The target, a DUF4926 domain-containing protein from Entotheonella: MMQKKPTCYDVVAVLQDVPDQGVKAGWVGTVVEVLDEDIFLVEFADTQGRTLLLPTLSGKKLLVLDALHAELTPV

The starting binder, a 119-residue nanobody: QVQLVESGGGLVQAGGTLKLSCAASGSTGIAYWMAWYRQAPGKQRELVASINQIGGTDYADSVKGRFTISKDNAENTLYLRMNSLKPEDTAVYYCKAIRSSGGGLRDYWGQGTQVTVSS

Structure prediction before any mutation:
């Protein structure tokens, strides 16, 4: 399956631990800024929408969750 | 009302060292992410280094191993130590912070400080 490039407001899953950024595989967050071609700022928030962490993550470590639906949608 | 003020720029010979500072005043929230950007004449502004609230850092490939970002939470100050400076590092350097404001996140930018590296 081809992975979609993350863009602002995409929901993404973390594919592997990134301990120096404080994140673990399986976490789900929202891209809030594209910092560079392969570098993204991802928000992890609590159930009330308060920001818990704002790590900088490589796109290689992210899966765009909406991309599965886009890749499977007939055109 | 948050204001970011950069300092520490100047003229330096190639191979030299500078330490930039960015002091935040009027802050009323958490700085979740802070960064240094730079803009050389005729070029787009580019991310140089970033640090999040738990100390996680990231660097542009062009500065990795030469520049170090750090912060002092007690002083609300962000730093960039620049070693082994090259003429290609000549740019205006900008501080950016993403902070809590009014129940959400807001971006803040400084006015910039000039760094000029002569050969």
């Amino acid at each position: 399956m081809m992975q979609k490039k993350p863009t602002c407001y995409d929901v993404v899953a973390v594919l592997q631990d990134v301990p120096d950024q404080g994140v673990k595989a399986g976490w789900v967050g929202t891209v809030v800024e594209v910092l560079d071609e392969d570098i993204f700022l991802v928000e992890f928030a609590d159930t009330q929408g308060r920001t818990l962490l704002l790590p900088t993550l490589s796109g290689k470590k992210l899966l765009v969750l909406d991309a599965l639906h886009a890749e499977l949608t007939p055109v | 009302q948050v204001q970011l003020v950069e300092s520490g720029g100047g003229l330096v010979q190639a191979g030299g060292t500078l330490k930039l500072s960015c002091a935040a005043s009027g802050s009323t929230g958490i700085a979740y992410w802070m960064a240094w950007y730079r803009q050389a004449p005729g070029k787009q502004r580019e991310l140089v280094a970033s640090i999040n609230q738990i100390g996680g850092t990231d660097y542009a490939d062009s500065v990795k191993g030469r520049f170090t970002i750090s912060k002092d939470n007690a002083e609300n100050t962000l730093y960039l130590r620049m070693n082994s400076l090259k003429p290609e590092d000549t740019a205006v350097y900008y501080c950016k912070a993403i902070r809590s404001s009014g129940g959400g996140l807001r971006d803040y930018w400084g006015q910039g400080t000039q760094v000029t590296v002569s050969s």

The site centered on a target loop running from Arg50 to Pro55. Beside it lay strands carrying greasy side chains (Leu35, Ile39, Leu41), acidic ones (Glu33, Asp36, Glu43) and Thr56, with a helix contributing Asp20 and Gln21. Residues are numbered sequentially along each chain, not by an antibody scheme. Every structure and binding outcome here was a computer prediction, not a measurement.

## Step 1: Ser50 to Thr

With Ser50 swapped to Thr, the binder's predicted affinity held steady. This CDR2 residue only grazed the target's Thr56 before and after, so the extra methyl group seemed to add little. The starting design remained the running best.

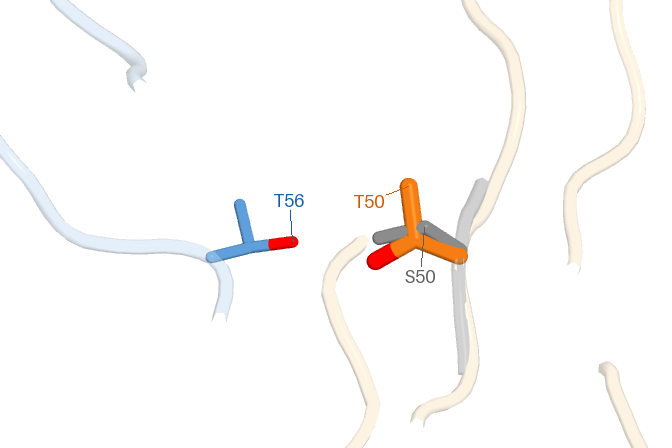
Ser50 to Thr near the target's Thr56, with the old side chain gray, the new one orange and the target blue. Throughout, dashed lines are the polar contacts of just the one model drawn; the text counts only contacts that most of the models share.

## Step 2: Tyr32 to Met, Asn52 to Leu

On swapping Tyr32 to Met and Asn52 to Leu, predicted binding went down sharply. The binder's Tyr32, in CDR1, had rested against the target's Thr51 and Leu54, while its Asn52, in CDR2, had hydrogen-bonded to the target's Gln21. Leucine's side chain cannot make that bond, but the variant had no reliable placement and neither swap could be singled out.

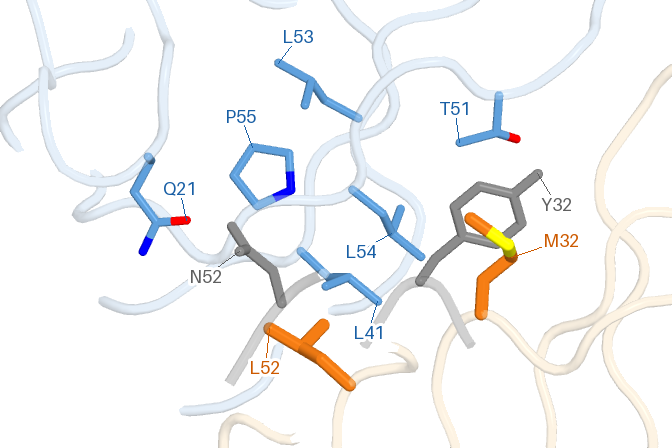
Tyr32 to Met and Asn52 to Leu, with target residues including Gln21, Thr51 and Leu54.

## Step 3: Asn52 to Phe

The Asn52 to Phe variant's predicted affinity decreased steeply. No dependable binding arrangement emerged. Since this swap came alone, it suggested that the spot facing the target's Gln21 suited a small polar side chain far better than a bulky ring.

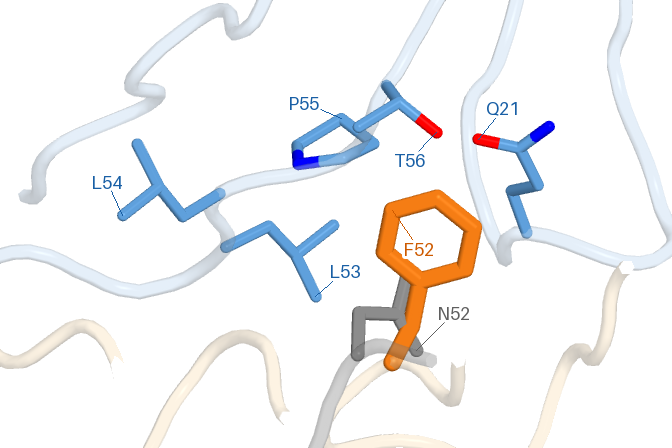
Asn52 to Phe beside the target's Gln21 and Leu53 through Thr56.

## Step 4: Leu105 to Arg

With Leu105 swapped to Arg, predicted affinity rose. In CDR3, the leucine had leaned on the target's Thr51. The arginine instead lay against the target's Val32 and formed a salt bridge with its Glu43. A long, positive side chain plausibly suited this acidic edge, and the variant became the running best.

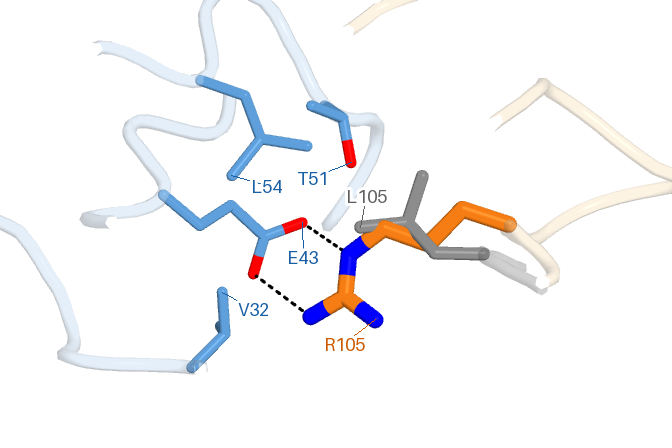
Leu105 to Arg among the target's Val32, Glu43, Thr51 and Leu54.

## Step 5: Tyr32 to Gln, Thr57 to Asn

For Tyr32 to Gln with Thr57 to Asn, predicted binding dropped a long way. The variant could not be placed with confidence. The binder's Thr57, in CDR2, had bonded to the target's Gln21 through its backbone, which asparagine shares. That made losing the tyrosine ring the likelier cause, though the pair left it unproven.

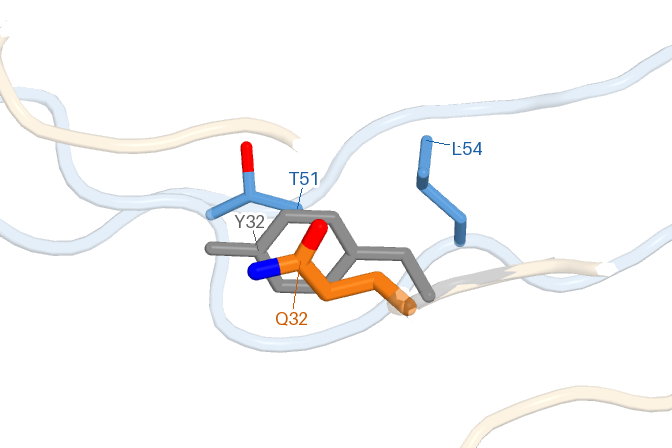
Tyr32 to Gln next to the target's Thr51 and Leu54.

## Step 6: Asp58 to Tyr

The Asp58 to Tyr variant's modelled affinity increased. Aspartate at this CDR2 position had touched the target's Thr56, and tyrosine kept that contact while also reaching the target's Ile39. The ring probably helped by covering more greasy surface. This became the running best, with Arg105 carried along.

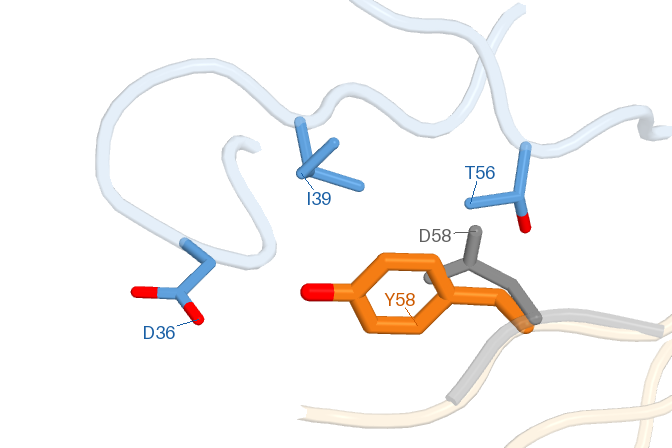
Asp58 to Tyr with the target's Asp36, Ile39 and Thr56.

## Step 7: Gly56 to Asp, Lys96 to Ser

With Gly56 swapped to Asp and Lys96 to Ser, predicted affinity fell heavily. The variant had no trustworthy placement. The binder's Gly56, in CDR2, had skimmed the target's Asp20 and Gln21, and its Lys96, in CDR3, had formed a salt bridge with the target's Glu33. Putting acid beside acid or removing the bridge could each have hurt.

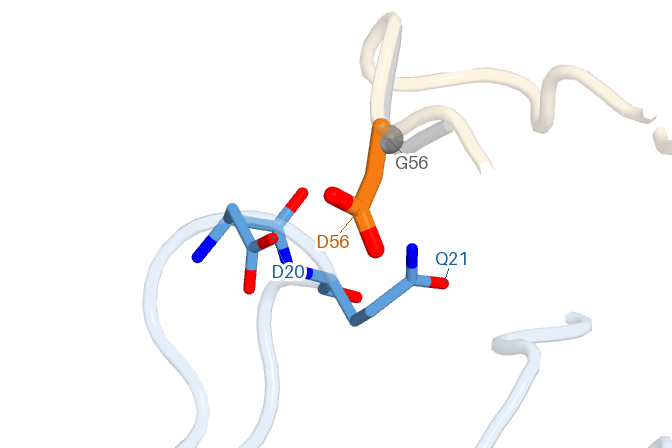
Gly56 to Asp, laid onto the earlier design's pose, near the target's Asp20 and Gln21.

## Step 8: Asn52 to Pro, Ile54 to Pro

On swapping both Asn52 and Ile54 to Pro, predicted binding went far down. The asparagine had bonded to the target's Gln21, and the isoleucine had nestled against the target's Gln21 and Leu53. Prolines would remove that bond and might distort CDR2, but there was no credible complex in which to check.

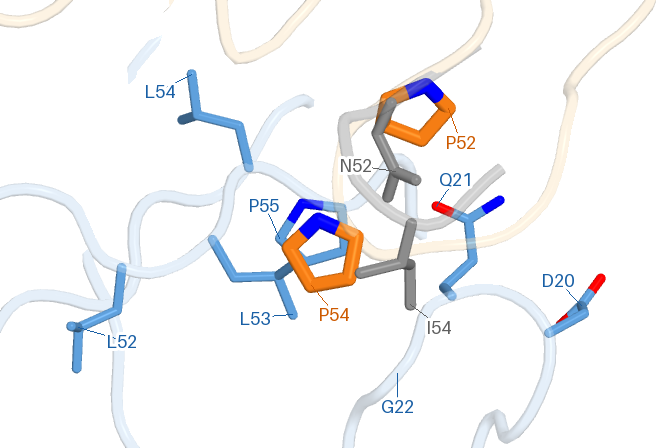
Asn52 to Pro and Ile54 to Pro, laid onto the earlier design's pose, near the target's Gln21 and Leu53.

## Step 9: Thr57 to Leu

The Thr57 to Leu variant's predicted affinity was maintained. Both residues made the same backbone hydrogen bond to the target's Gln21, which likely explained why the side chain mattered little. The running best kept threonine.

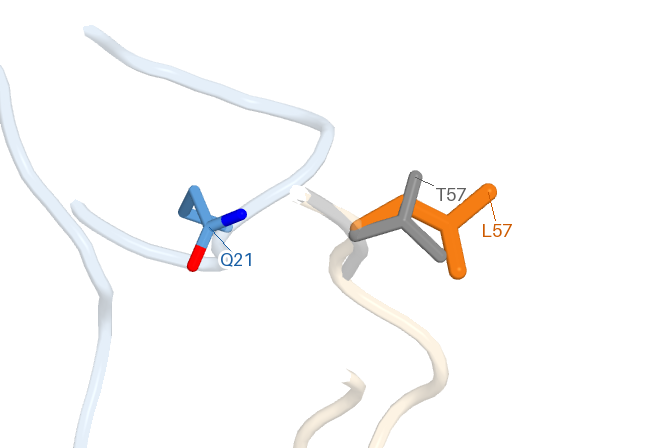
Thr57 to Leu beside the target's Gln21.

## Step 10: Tyr58 to Ile

With Tyr58 swapped to Ile, computed affinity fell substantially. Isoleucine still touched the target's Thr56 but no longer reached its Ile39. The binder's Ile54 also lost the target's Leu53, and its Thr57 lost the bond to the target's Gln21. Greasiness alone was apparently not enough, and the shorter, branched side chain may have unsettled CDR2.

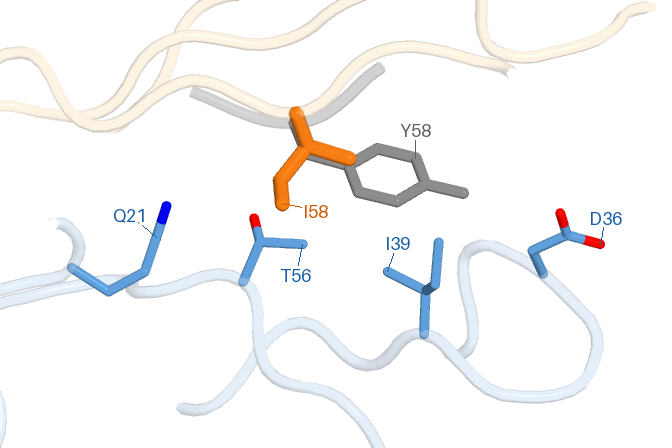
Tyr58 to Ile with the target's Gln21, Asp36, Ile39 and Thr56.

## Step 11: Ile98 to Pro, Gly103 to Ser

For Ile98 to Pro with Gly103 to Ser, predicted binding went down sharply. In CDR3, the isoleucine had pressed against the target's Leu54, while the glycine had just brushed the target's Arg50. Both swaps restrict the backbone and might have reshaped the loop, but the variant's placement was too uncertain to tell.

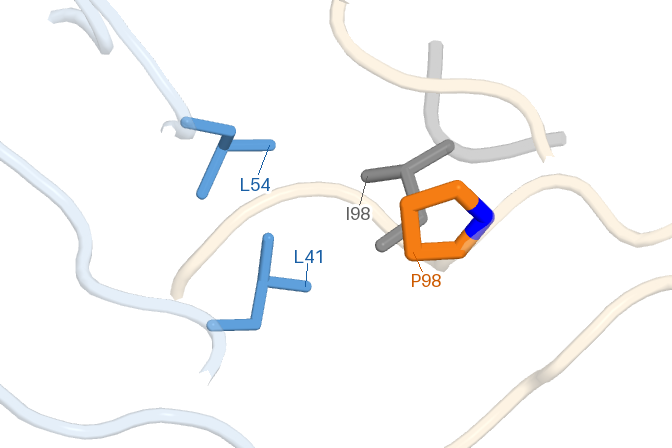
Ile98 to Pro near the target's Leu41 and Leu54.

## Step 12: Trp33 to Phe, Ser50 to Thr

The variant pairing Trp33 to Phe with Ser50 to Thr showed increased predicted affinity. In CDR1, phenylalanine kept tryptophan's contacts with the target's Leu35, Leu41 and Leu54 but gave up its hydrogen bond to the target's Thr56. The binder's new Thr50 supplied a bond to that residue instead.

Threonine alone had made no real difference in step 1, so perhaps the smaller ring gave it room. Phenylalanine was never tried alone, leaving the credit with the pair. Both swaps joined the running best.

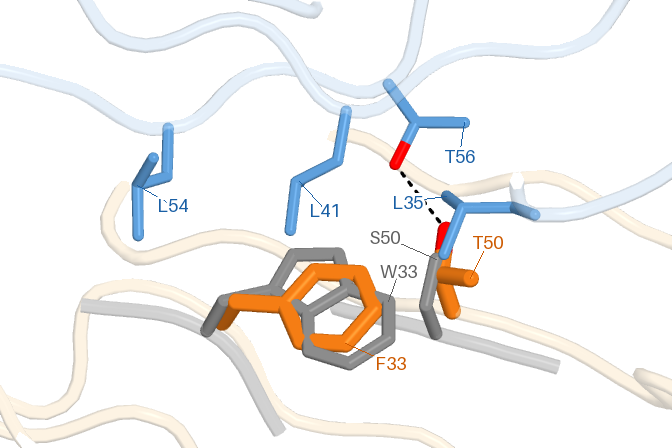
Trp33 to Phe and Ser50 to Thr with the target's Leu35, Leu41, Leu54 and Thr56.

## Step 13: Thr50 to Gln

With Thr50 swapped to Gln, predicted affinity fell. Glutamine still hydrogen-bonded to the target's Thr56, but the binder's Phe33 lost touch with the target's Leu54. The longer side chain may have nudged the ring aside.

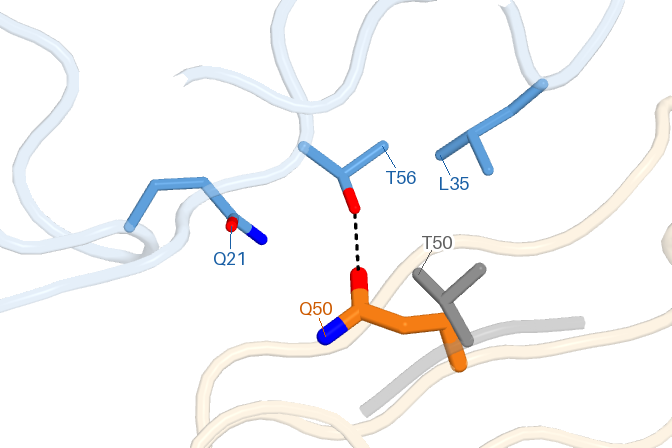
Thr50 to Gln among the target's Gln21, Leu35 and Thr56.

## Step 14: Tyr32 to Phe, Phe33 to Pro

On swapping Tyr32 to Phe and Phe33 to Pro, modelled binding dropped steeply. The binder's Tyr32, which by now also bonded to the backbone of the target's Thr51, gave way to a ring with no lasting contact. Of the target's leucine cluster, proline retained only Leu54.

The binder shifted, making new framework contacts with the target's Leu35 and Asp36 while its Gln53, Ile98 and Arg105 each lost an interaction. Together, the two CDR1 residues seemed to have anchored it.

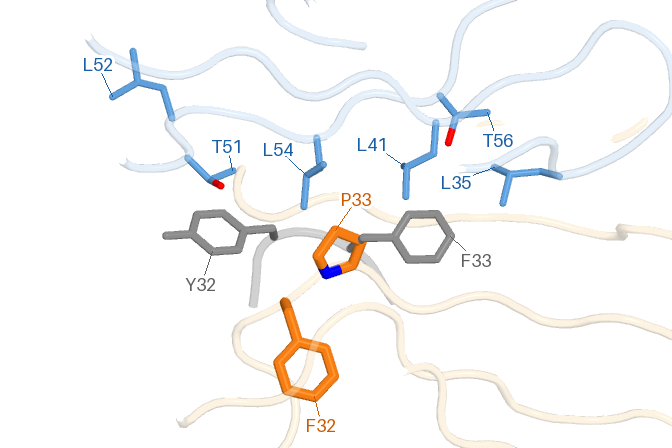
Tyr32 to Phe and Phe33 to Pro, with target residues including Leu35, Leu41, Thr51 and Leu54.

## Step 15: Gly29 to Phe

The Gly29 to Phe variant's predicted affinity decreased. Neither residue at this CDR1 position made lasting contact with the target. Elsewhere, the binder's Arg105 traded the target's Glu43 for its Glu33 and the backbone of its Val32. These contacts did not clearly explain the loss.

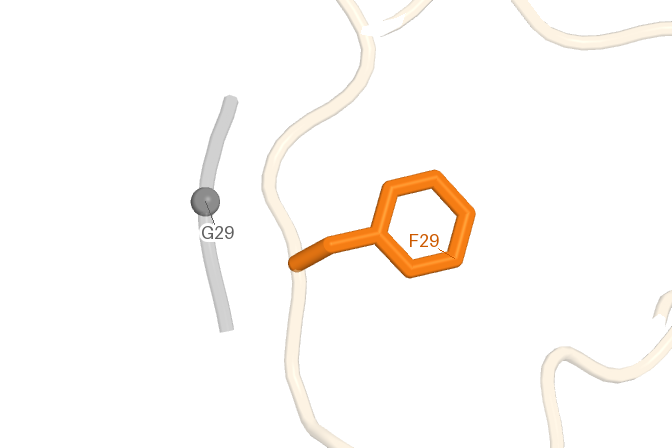
Gly29 to Phe, with no target residue close enough to draw.

## Step 16: Gly56 to Lys

With Gly56 swapped to Lys, predicted affinity fell a long way. A positive charge might seem to suit the target's nearby Asp20, yet no reliable complex emerged. Alongside step 7, this suggested that the position needed glycine's small size or backbone freedom more than either charge.

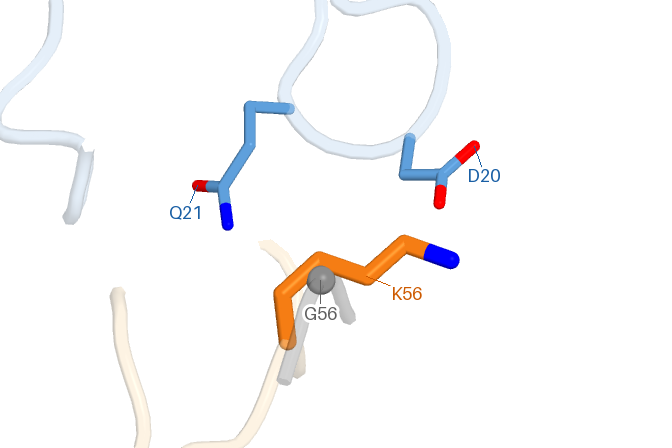
Gly56 to Lys near the target's Asp20 and Gln21.

## Step 17: Arg105 to Leu, Asp107 to Ser

For Arg105 to Leu with Asp107 to Ser, predicted binding stayed put. Leucine gave up the salt bridge to the target's Glu43 and settled against its Thr51 and Leu54. Serine made no lasting contact, but removed a CDR3 negative charge that had sat near the target's Glu33. That relief may have offset the lost bridge. The running best was unchanged.

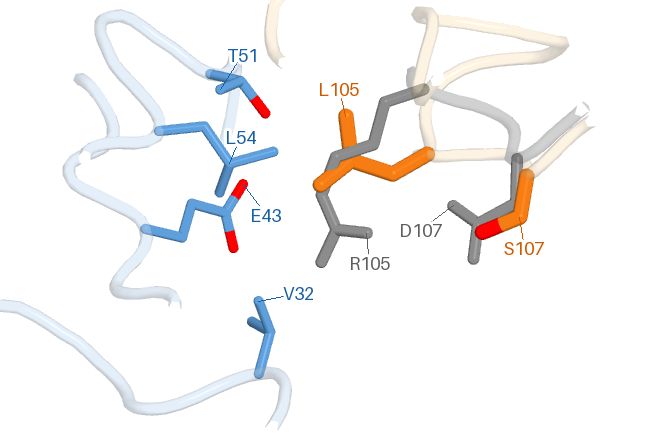
Arg105 to Leu and Asp107 to Ser, with the target's Val32, Glu43, Thr51 and Leu54.

## Step 18: Gln53 to Met, Ile98 to Phe

The variant combining Gln53 to Met and Ile98 to Phe had much lower predicted affinity. In CDR2, glutamine had bonded to the backbone of the target's Leu52 and leaned on its Leu53, whereas methionine only grazed that Leu52. Phenylalanine still met the target's Leu54.

The binder's Tyr32 and Asn52 also lost their hydrogen bonds, and its framework Leu47 moved from the target's Leu35 to Asp36. Either the missing amide or the added bulk could have disturbed the fit.

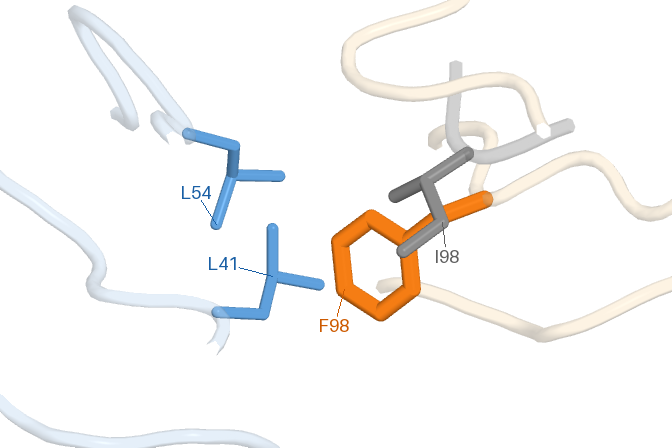
Ile98 to Phe beside the target's Leu41 and Leu54.

## Step 19: Tyr32 to Asn, Ile54 to Tyr

With Tyr32 swapped to Asn and Ile54 to Tyr, predicted affinity fell sharply. Asparagine kept the target's Leu54 but lost its Thr51. Where isoleucine had lightly touched the target's Gln21 and Gly22, the new tyrosine lay against the target's Leu53, which the binder's Gln53 stopped contacting. A new bond from the binder's Ser100 to the target's Thr51 evidently did not compensate.

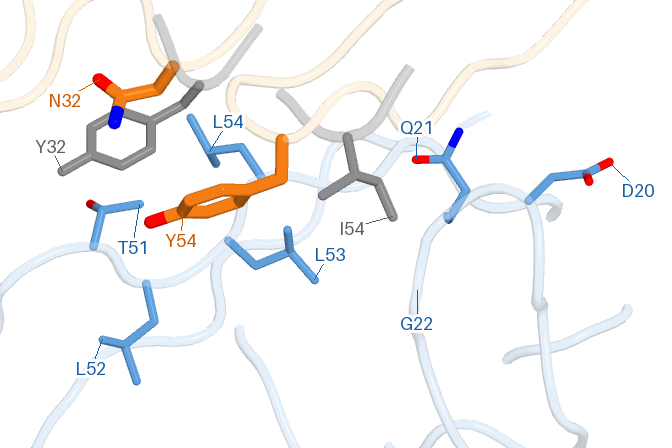
Tyr32 to Asn and Ile54 to Tyr, with target residues including Gln21, Thr51, Leu53 and Leu54.

## The best design

The best design overall came from step 12: QVQLVESGGGLVQAGGTLKLSCAASGSTGIAYFMAWYRQAPGKQRELVATINQIGGTYYADSVKGRFTISKDNAENTLYLRMNSLKPEDTAVYYCKAIRSSGGGRRDYWGQGTQVTVSS

It carried Trp33 to Phe, Ser50 to Thr, Asp58 to Tyr and Leu105 to Arg. Its predicted binding was far better than the start's, though the modelled interface was only moderately confident.

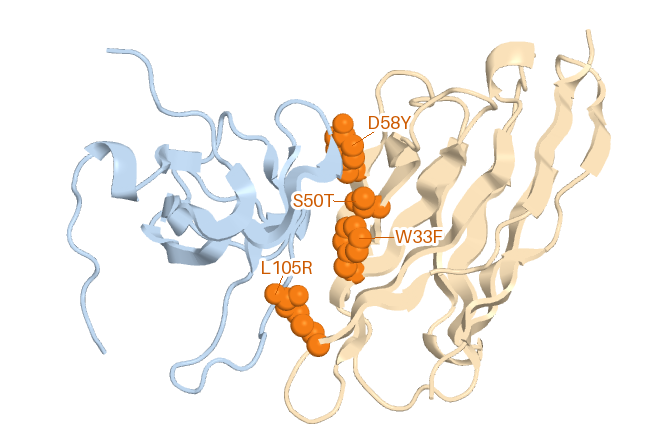
The final complex, with the target pale blue, the binder pale orange and the changed side chains as orange spheres.

## What this target wants

The predictions favored a greasy center. The binder's Phe33 covered the target's Leu35, Leu41 and Leu54, supported by its Leu47 and Ile98, with a compact Thr50 bonding to the target's Thr56. Tyrosine was preferred at binder position 58, reaching the target's Ile39, and apparently at 32, holding the target's Thr51, although Tyr32 was only ever replaced in paired swaps.

Around that center, they favored polar partners. The binder's Asn52 bonded to the target's Gln21, its Gln53 to the backbone of the target's Leu52, and its framework Tyr37 to the target's Glu33. Positive side chains suited the acidic edge, with binder Lys96 facing Glu33 and binder Arg105 facing Glu43, though Leu105 did about as well when paired with Ser107.

Binder position 57 tolerated leucine, but the predictions argued against bulk at 52, a longer side chain at 50 and replacing the glycines at 29 or 56. Every variant that added a proline to these loops, always alongside a second swap, was also predicted to bind far worse.